Biochemist: Which surface of the target does this nanobody cover? The target is the antibiotic biosynthesis monooxygenase from Brevundimonas sp.

Target sequence: MYGLITRLTANPGQREALTELLVGGLAYRPGCLSYIVALDPQTHDGLWVTEVWMDEAAHKASLAMPETKSFTTRGWPMIATMHDTVVTQPVGGLGLD

Starting nanobody: QVQLVESGGGVVQTGDSLMLSCTVSGHFAFGPAMGWFRQTPRKQREFVAAINYYGDSTIYGNSVKGRFTVSRDNAKNMVYLRMNSLKPEDTAVYFCAVLNSYSLSGRSPENYNYWGQGTQVTVSS

Structural biologist: It covers a patch of helices and neighbouring strands, with residues numbered sequentially along each chain. CDR1 reaches a hydrophobic cluster including the target's Leu26, Phe71 and Trp76, CDR2 meets the helical stretch from Leu63 to Thr72, and CDR3 follows the strand around Met82. The structures and the shifts in binding are all computed, not measured. Each variant is compared with the best design so far, the reference.

Biochemist: What does Y102F do in CDR3?

Structural biologist: It is expected to help, and becomes the reference. Tyrosine rests against the target's Trp76, while phenylalanine also reaches Met82. Removing the hydroxyl probably lets the ring settle better between these nonpolar side chains.

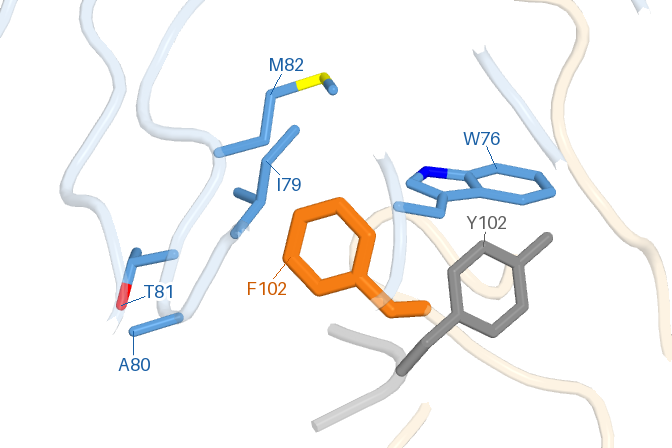
Y102F near the target's Trp76 and Met82, with the old side chain gray, the new one orange and target residues blue. Only one of the repeated predictions is pictured each time, with dashes for its possible hydrogen bonds; the text follows the consensus of the predictions, so the two can differ.

Biochemist: And S103A, next door?

Structural biologist: Predicted binding stays about level, so serine remains. Neither side chain holds a steady contact with the target. The binder's Tyr54 gains a hydrogen bond to the target's Lys69 backbone, without evident benefit.

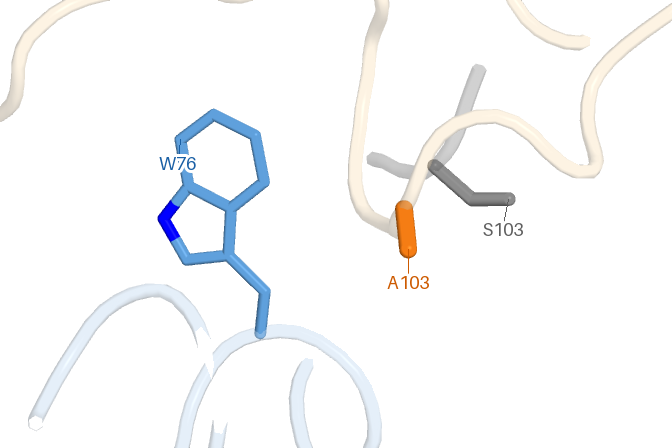
S103A with the target's Trp76.

Biochemist: What about Y54P in CDR2?

Structural biologist: That is expected to hurt badly, and is dropped. Tyr54 hydrogen-bonds to the target's Leu63 backbone and lies against Lys69 and Thr72. With proline, no reliable binding arrangement emerges. It removes the aromatic ring and restricts the backbone, and either could matter.

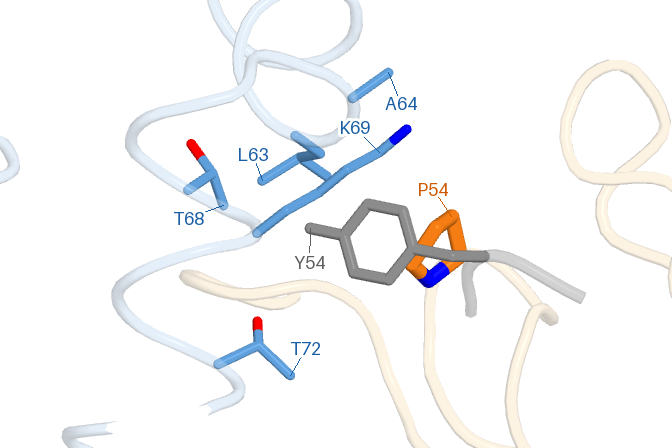
Y54P beside the target's Leu63, Lys69 and Thr72.

Biochemist: How does Y54I fare?

Structural biologist: It too should hurt greatly, so tyrosine stays. Again the binder cannot be placed with confidence. Isoleucine is hydrophobic but short and branched, which suggests this helical surface prefers a broad, flat side chain.

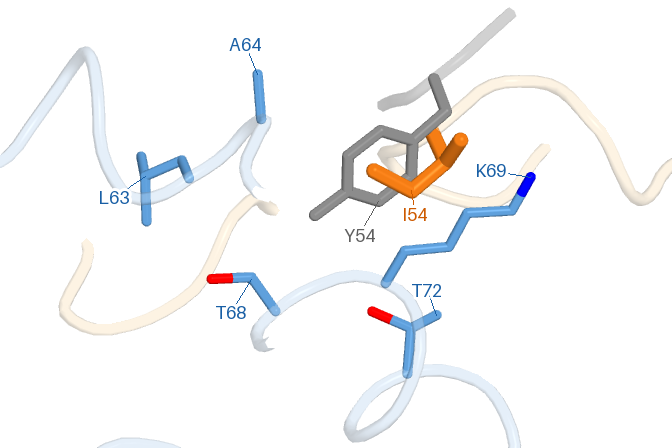
Y54I beside the target's Leu63, Lys69 and Thr72.

Biochemist: And F28L in CDR1?

Structural biologist: A large loss is predicted, and the change is discarded. Phenylalanine only grazes the target's Leu4 and His59, whereas leucine sits against Met82, so the contacts don't explain it. Perhaps the ring supports the shape of CDR1.

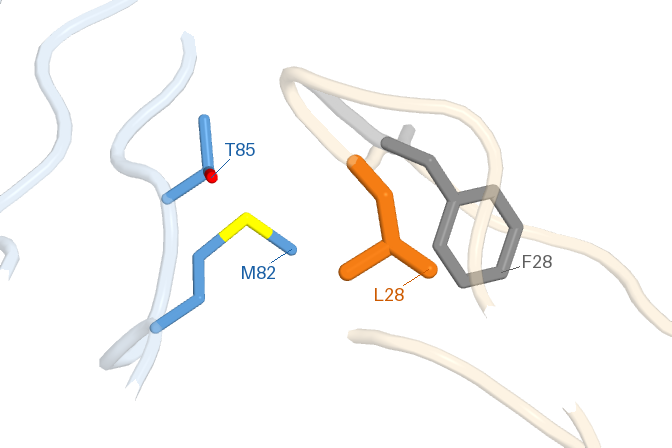
F28L near the target's Met82 and Thr85.

Biochemist: What happens with F102W?

Structural biologist: It is expected to make little difference, so phenylalanine stays. The larger ring keeps the target's Trp76 but trades Met82 for Pro77, while the binder's Phe30 gains contact with Trp76. These shifts may roughly cancel.

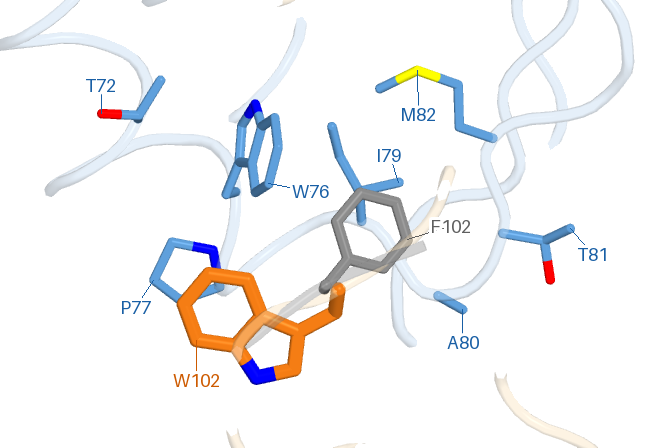
F102W among the target's Trp76, Pro77 and Met82.

Biochemist: How about D56F in CDR2?

Structural biologist: Expect it to hurt severely, so it is not kept. Asp56 forms a salt bridge with the target's Lys69, and the phenylalanine variant yields no trustworthy complex. The charge pair probably helps position CDR2.

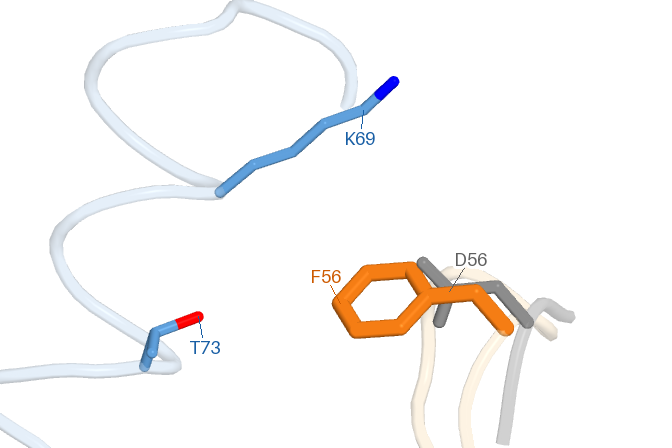
D56F near the target's Lys69 and Thr73.

Biochemist: And Y54R together with D56P?

Structural biologist: The pair is expected to hurt heavily and is set aside. The model finds no convincing placement for a binder lacking both the tyrosine and the aspartate. Arginine also brings positive charge near the target's Lys69, though neither change can be blamed alone.

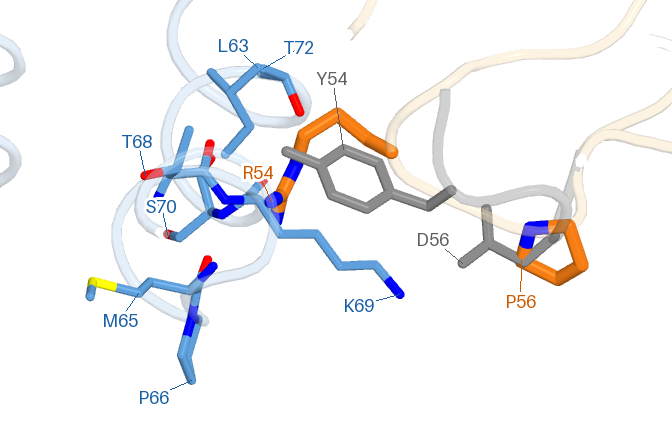
Y54R and D56P, laid onto the earlier design's pose, near the target's Leu63, Lys69 and Thr72.

Biochemist: What of A33E with F102N?

Structural biologist: Together they are expected to help, and this variant becomes the reference. In CDR1, Ala33 has no steady contact, but glutamate reaches the target's Trp76. Asn102 gives up Trp76 and Met82 to hydrogen-bond with the target's Asn11 and the backbones of Pro77 and Ile79. It also nestles against those last residues and pairs its own backbone with Ile79. An amide suits such exposed polar groups, but the credit cannot be divided. The binder's Tyr54 also gains a bond to the target's Lys69 backbone.

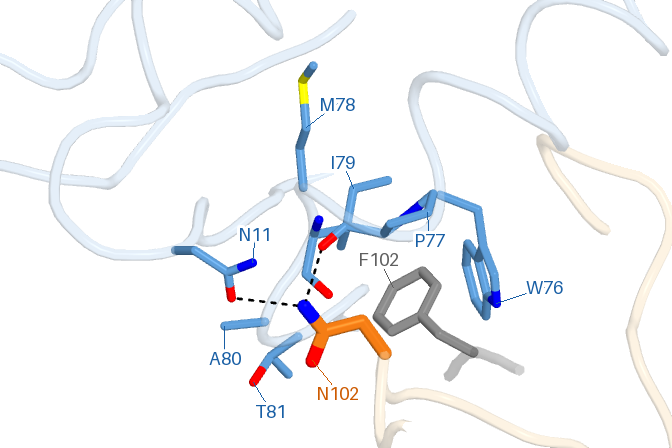
F102N with the target's Asn11, Trp76, Pro77 and Ile79.

Biochemist: How do Y54F, N102F and S103A do together?

Structural biologist: They are expected to hurt, so the reference stands. Without the hydroxyl, Phe54 loses the bonds to the target's Leu63 and Lys69 backbones, and lies against Ala64 and Lys69. Phe102 swaps the asparagine's network for contact with Trp76, and Ala103 merely brushes the target. The binder's Ser101 gains a bond to the target's Ala80 backbone, apparently too little to compensate.

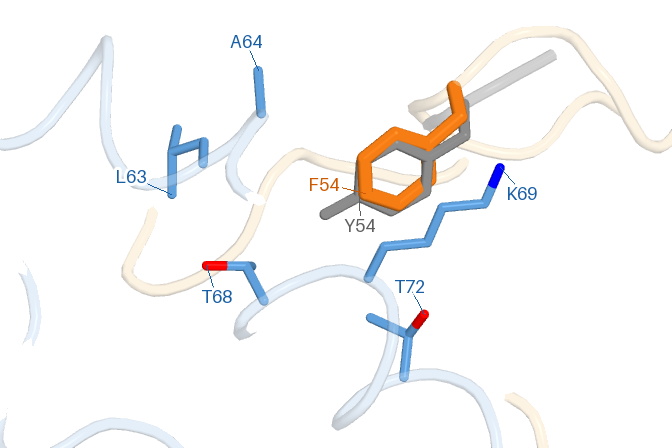
Y54F beside the target's Leu63, Ala64 and Lys69.

Biochemist: And E33D, L99P and Y114L?

Structural biologist: That combination should hurt, and is left behind. The shorter Asp33 scarcely reaches the target's Trp76. In CDR3, Pro99 loses leucine's faint touch on Trp76, and Leu114 cannot make tyrosine's hydrogen bond to the target's Asp84. The binder's Asn102 also lets go of the target's Asn11 and Pro77. Any of these could contribute.

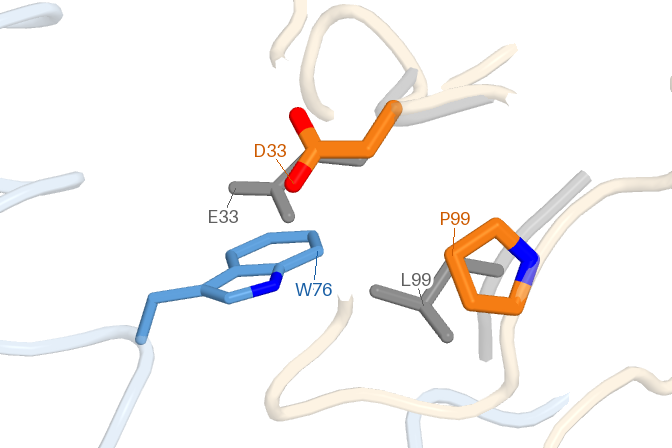
E33D and L99P near the target's Trp76.

Biochemist: What about Y54F and N102F with L104N?

Structural biologist: This set is expected to help, and takes over as the reference. Phe54 again trades its hydrogen bonds for a seat against the target's Ala64 and Lys69. Phe102 replaces the polar network by fitting against the target's Trp76, Ile79 and Met82 and pairing backbones with Ala80, which the binder's Ser101 also hydrogen-bonds.

Neither leucine nor asparagine at 104 contacts the target steadily. Yet the earlier variant with both phenylalanines, carrying S103A instead of L104N, is predicted to hurt. I infer that these neighbours influence how CDR3 presents the ring.

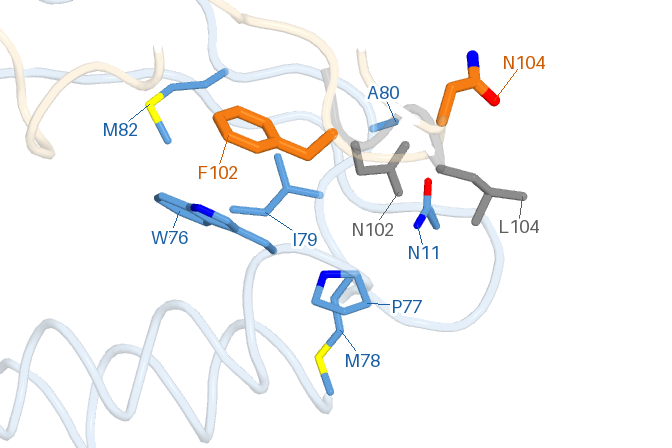
N102F and L104N near the target's Trp76, Ile79, Ala80 and Met82.

Biochemist: What does F102Y do in this setting?

Structural biologist: It is expected to hurt, so phenylalanine is retained. Tyrosine touches the target's Trp76 and Pro77 but loses Ile79, Met82 and the pairing with Ala80. The binder's Ala29, Glu33 and Asn100 also lose hydrogen bonds to the target's His59, Trp76 and Met82, respectively. The hydroxyl seems to shift the ring out of its nonpolar seat.

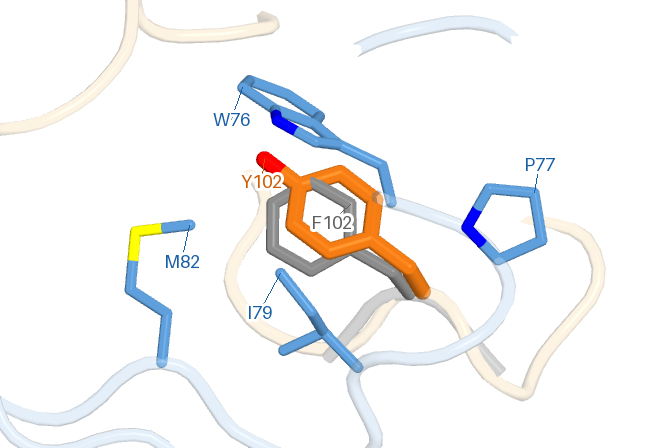
F102Y among the target's Trp76, Pro77, Ile79 and Met82.

Biochemist: And Y114F?

Structural biologist: The prediction is that it hurts, and tyrosine stays. Its hydroxyl hydrogen-bonds to the target's Asp84, which phenylalanine hardly touches. Facing a carboxylate, a donor appears worth keeping.

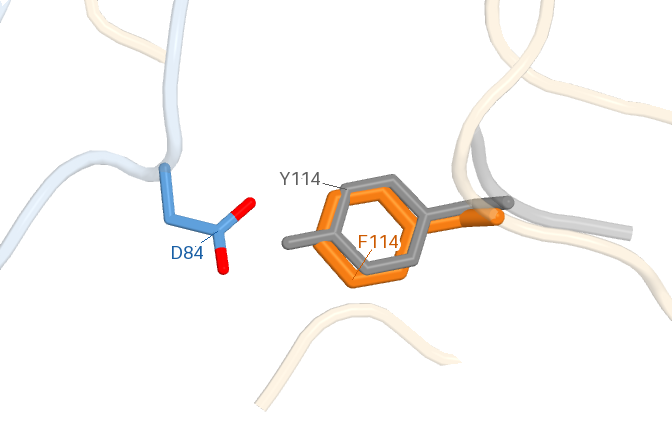
Y114F beside the target's Asp84.

Biochemist: How do F54L, N100S and F102W fare?

Structural biologist: They are expected to hurt a great deal, and none is kept. Leu54 still meets the target's Ala64 and Lys69, and Ser100 preserves the backbone bond to Met82. Trp102 keeps the hydrophobic contacts but loses the pairing with Ala80, and the binder's framework Asn77 loses its bond to the target's Lys60. These modest differences don't fully explain so large a drop.

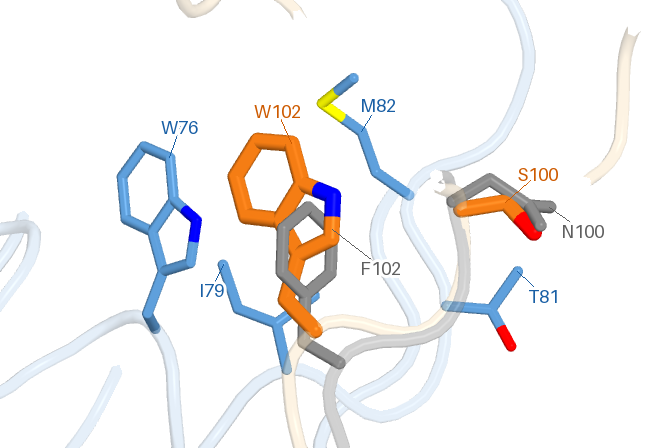
F102W and N100S near the target's Trp76, Ile79 and Met82.

Biochemist: What about E33A with S57E?

Structural biologist: Binding is predicted to suffer greatly, so the reference holds. Alanine gives up glutamate's packing and hydrogen bond with the target's Trp76, while CDR2 position 57 has no steady contact either way. The binder's Ala29 and Asn100 lose their backbone bonds too. Losing Glu33 is a plausible cause, but the new charge at 57 may share the blame.

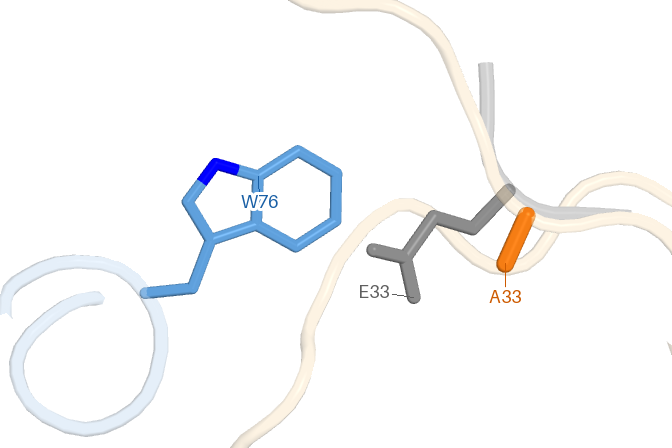
E33A beside the target's Trp76.

Biochemist: And E33L, F54A and N113R?

Structural biologist: These are expected to hurt sharply and are not adopted. Leu33 still lies against the target's Trp76 but cannot hydrogen-bond to it, and Ala54 loses the ring's contacts. In CDR3, Arg113 bonds to the target's Met82 backbone, which asparagine only skims, but the binder's Ala29, Asn100 and Ser101 lose their bonds. The losses seem to outweigh that gain.

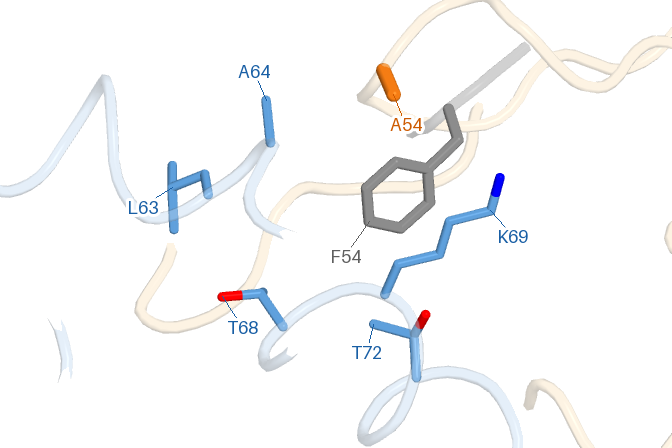
F54A beside the target's Ala64 and Lys69.

Biochemist: Which design comes out best overall?

Structural biologist: The one carrying A33E, Y54F, Y102F and L104N relative to the start. It is predicted to bind far better, with moderate confidence in the modelled interface.

Final nanobody: QVQLVESGGGVVQTGDSLMLSCTVSGHFAFGPEMGWFRQTPRKQREFVAAINYFGDSTIYGNSVKGRFTVSRDNAKNMVYLRMNSLKPEDTAVYFCAVLNSFSNSGRSPENYNYWGQGTQVTVSS

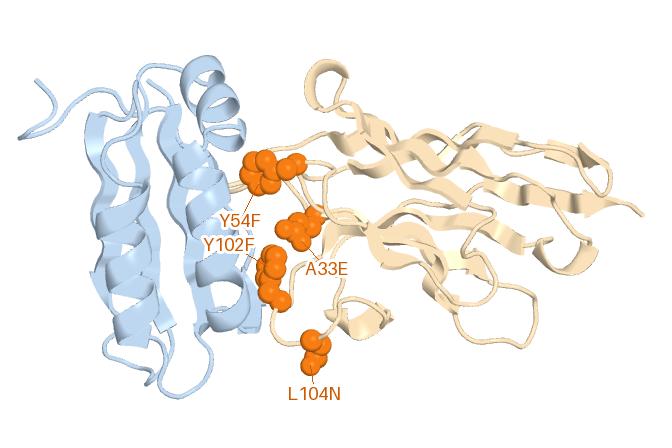
The whole final complex, with the target pale blue, the binder pale orange and side chains that differ from the start as orange spheres.

Biochemist: So what does this target want from a binder?

Structural biologist: The predictions favor surrounding its Trp76 and Met82 with the binder's Phe30 and Phe102, with Glu33 long and polar enough to pack on Trp76 and hydrogen-bond to it. Asparagine at 102 offers a polar alternative, seen only alongside Glu33. Backbone bonds from binder positions 100 and 102 hold the target's strand, and Tyr114 supplies a hydroxyl for its Asp84. Around the target's Lys69, they favor an aromatic ring at 54 and aspartate at 56. The binder's His27, Ala29, Tyr53 and Asn77 add contacts but are never varied.

They disfavor proline or aliphatic residues at 54, loss of the charge at 56, and tyrosine at 102. They also favor keeping Phe28 and, in this design, Asn104, since residues that make little or no contact may still shape the loops that do.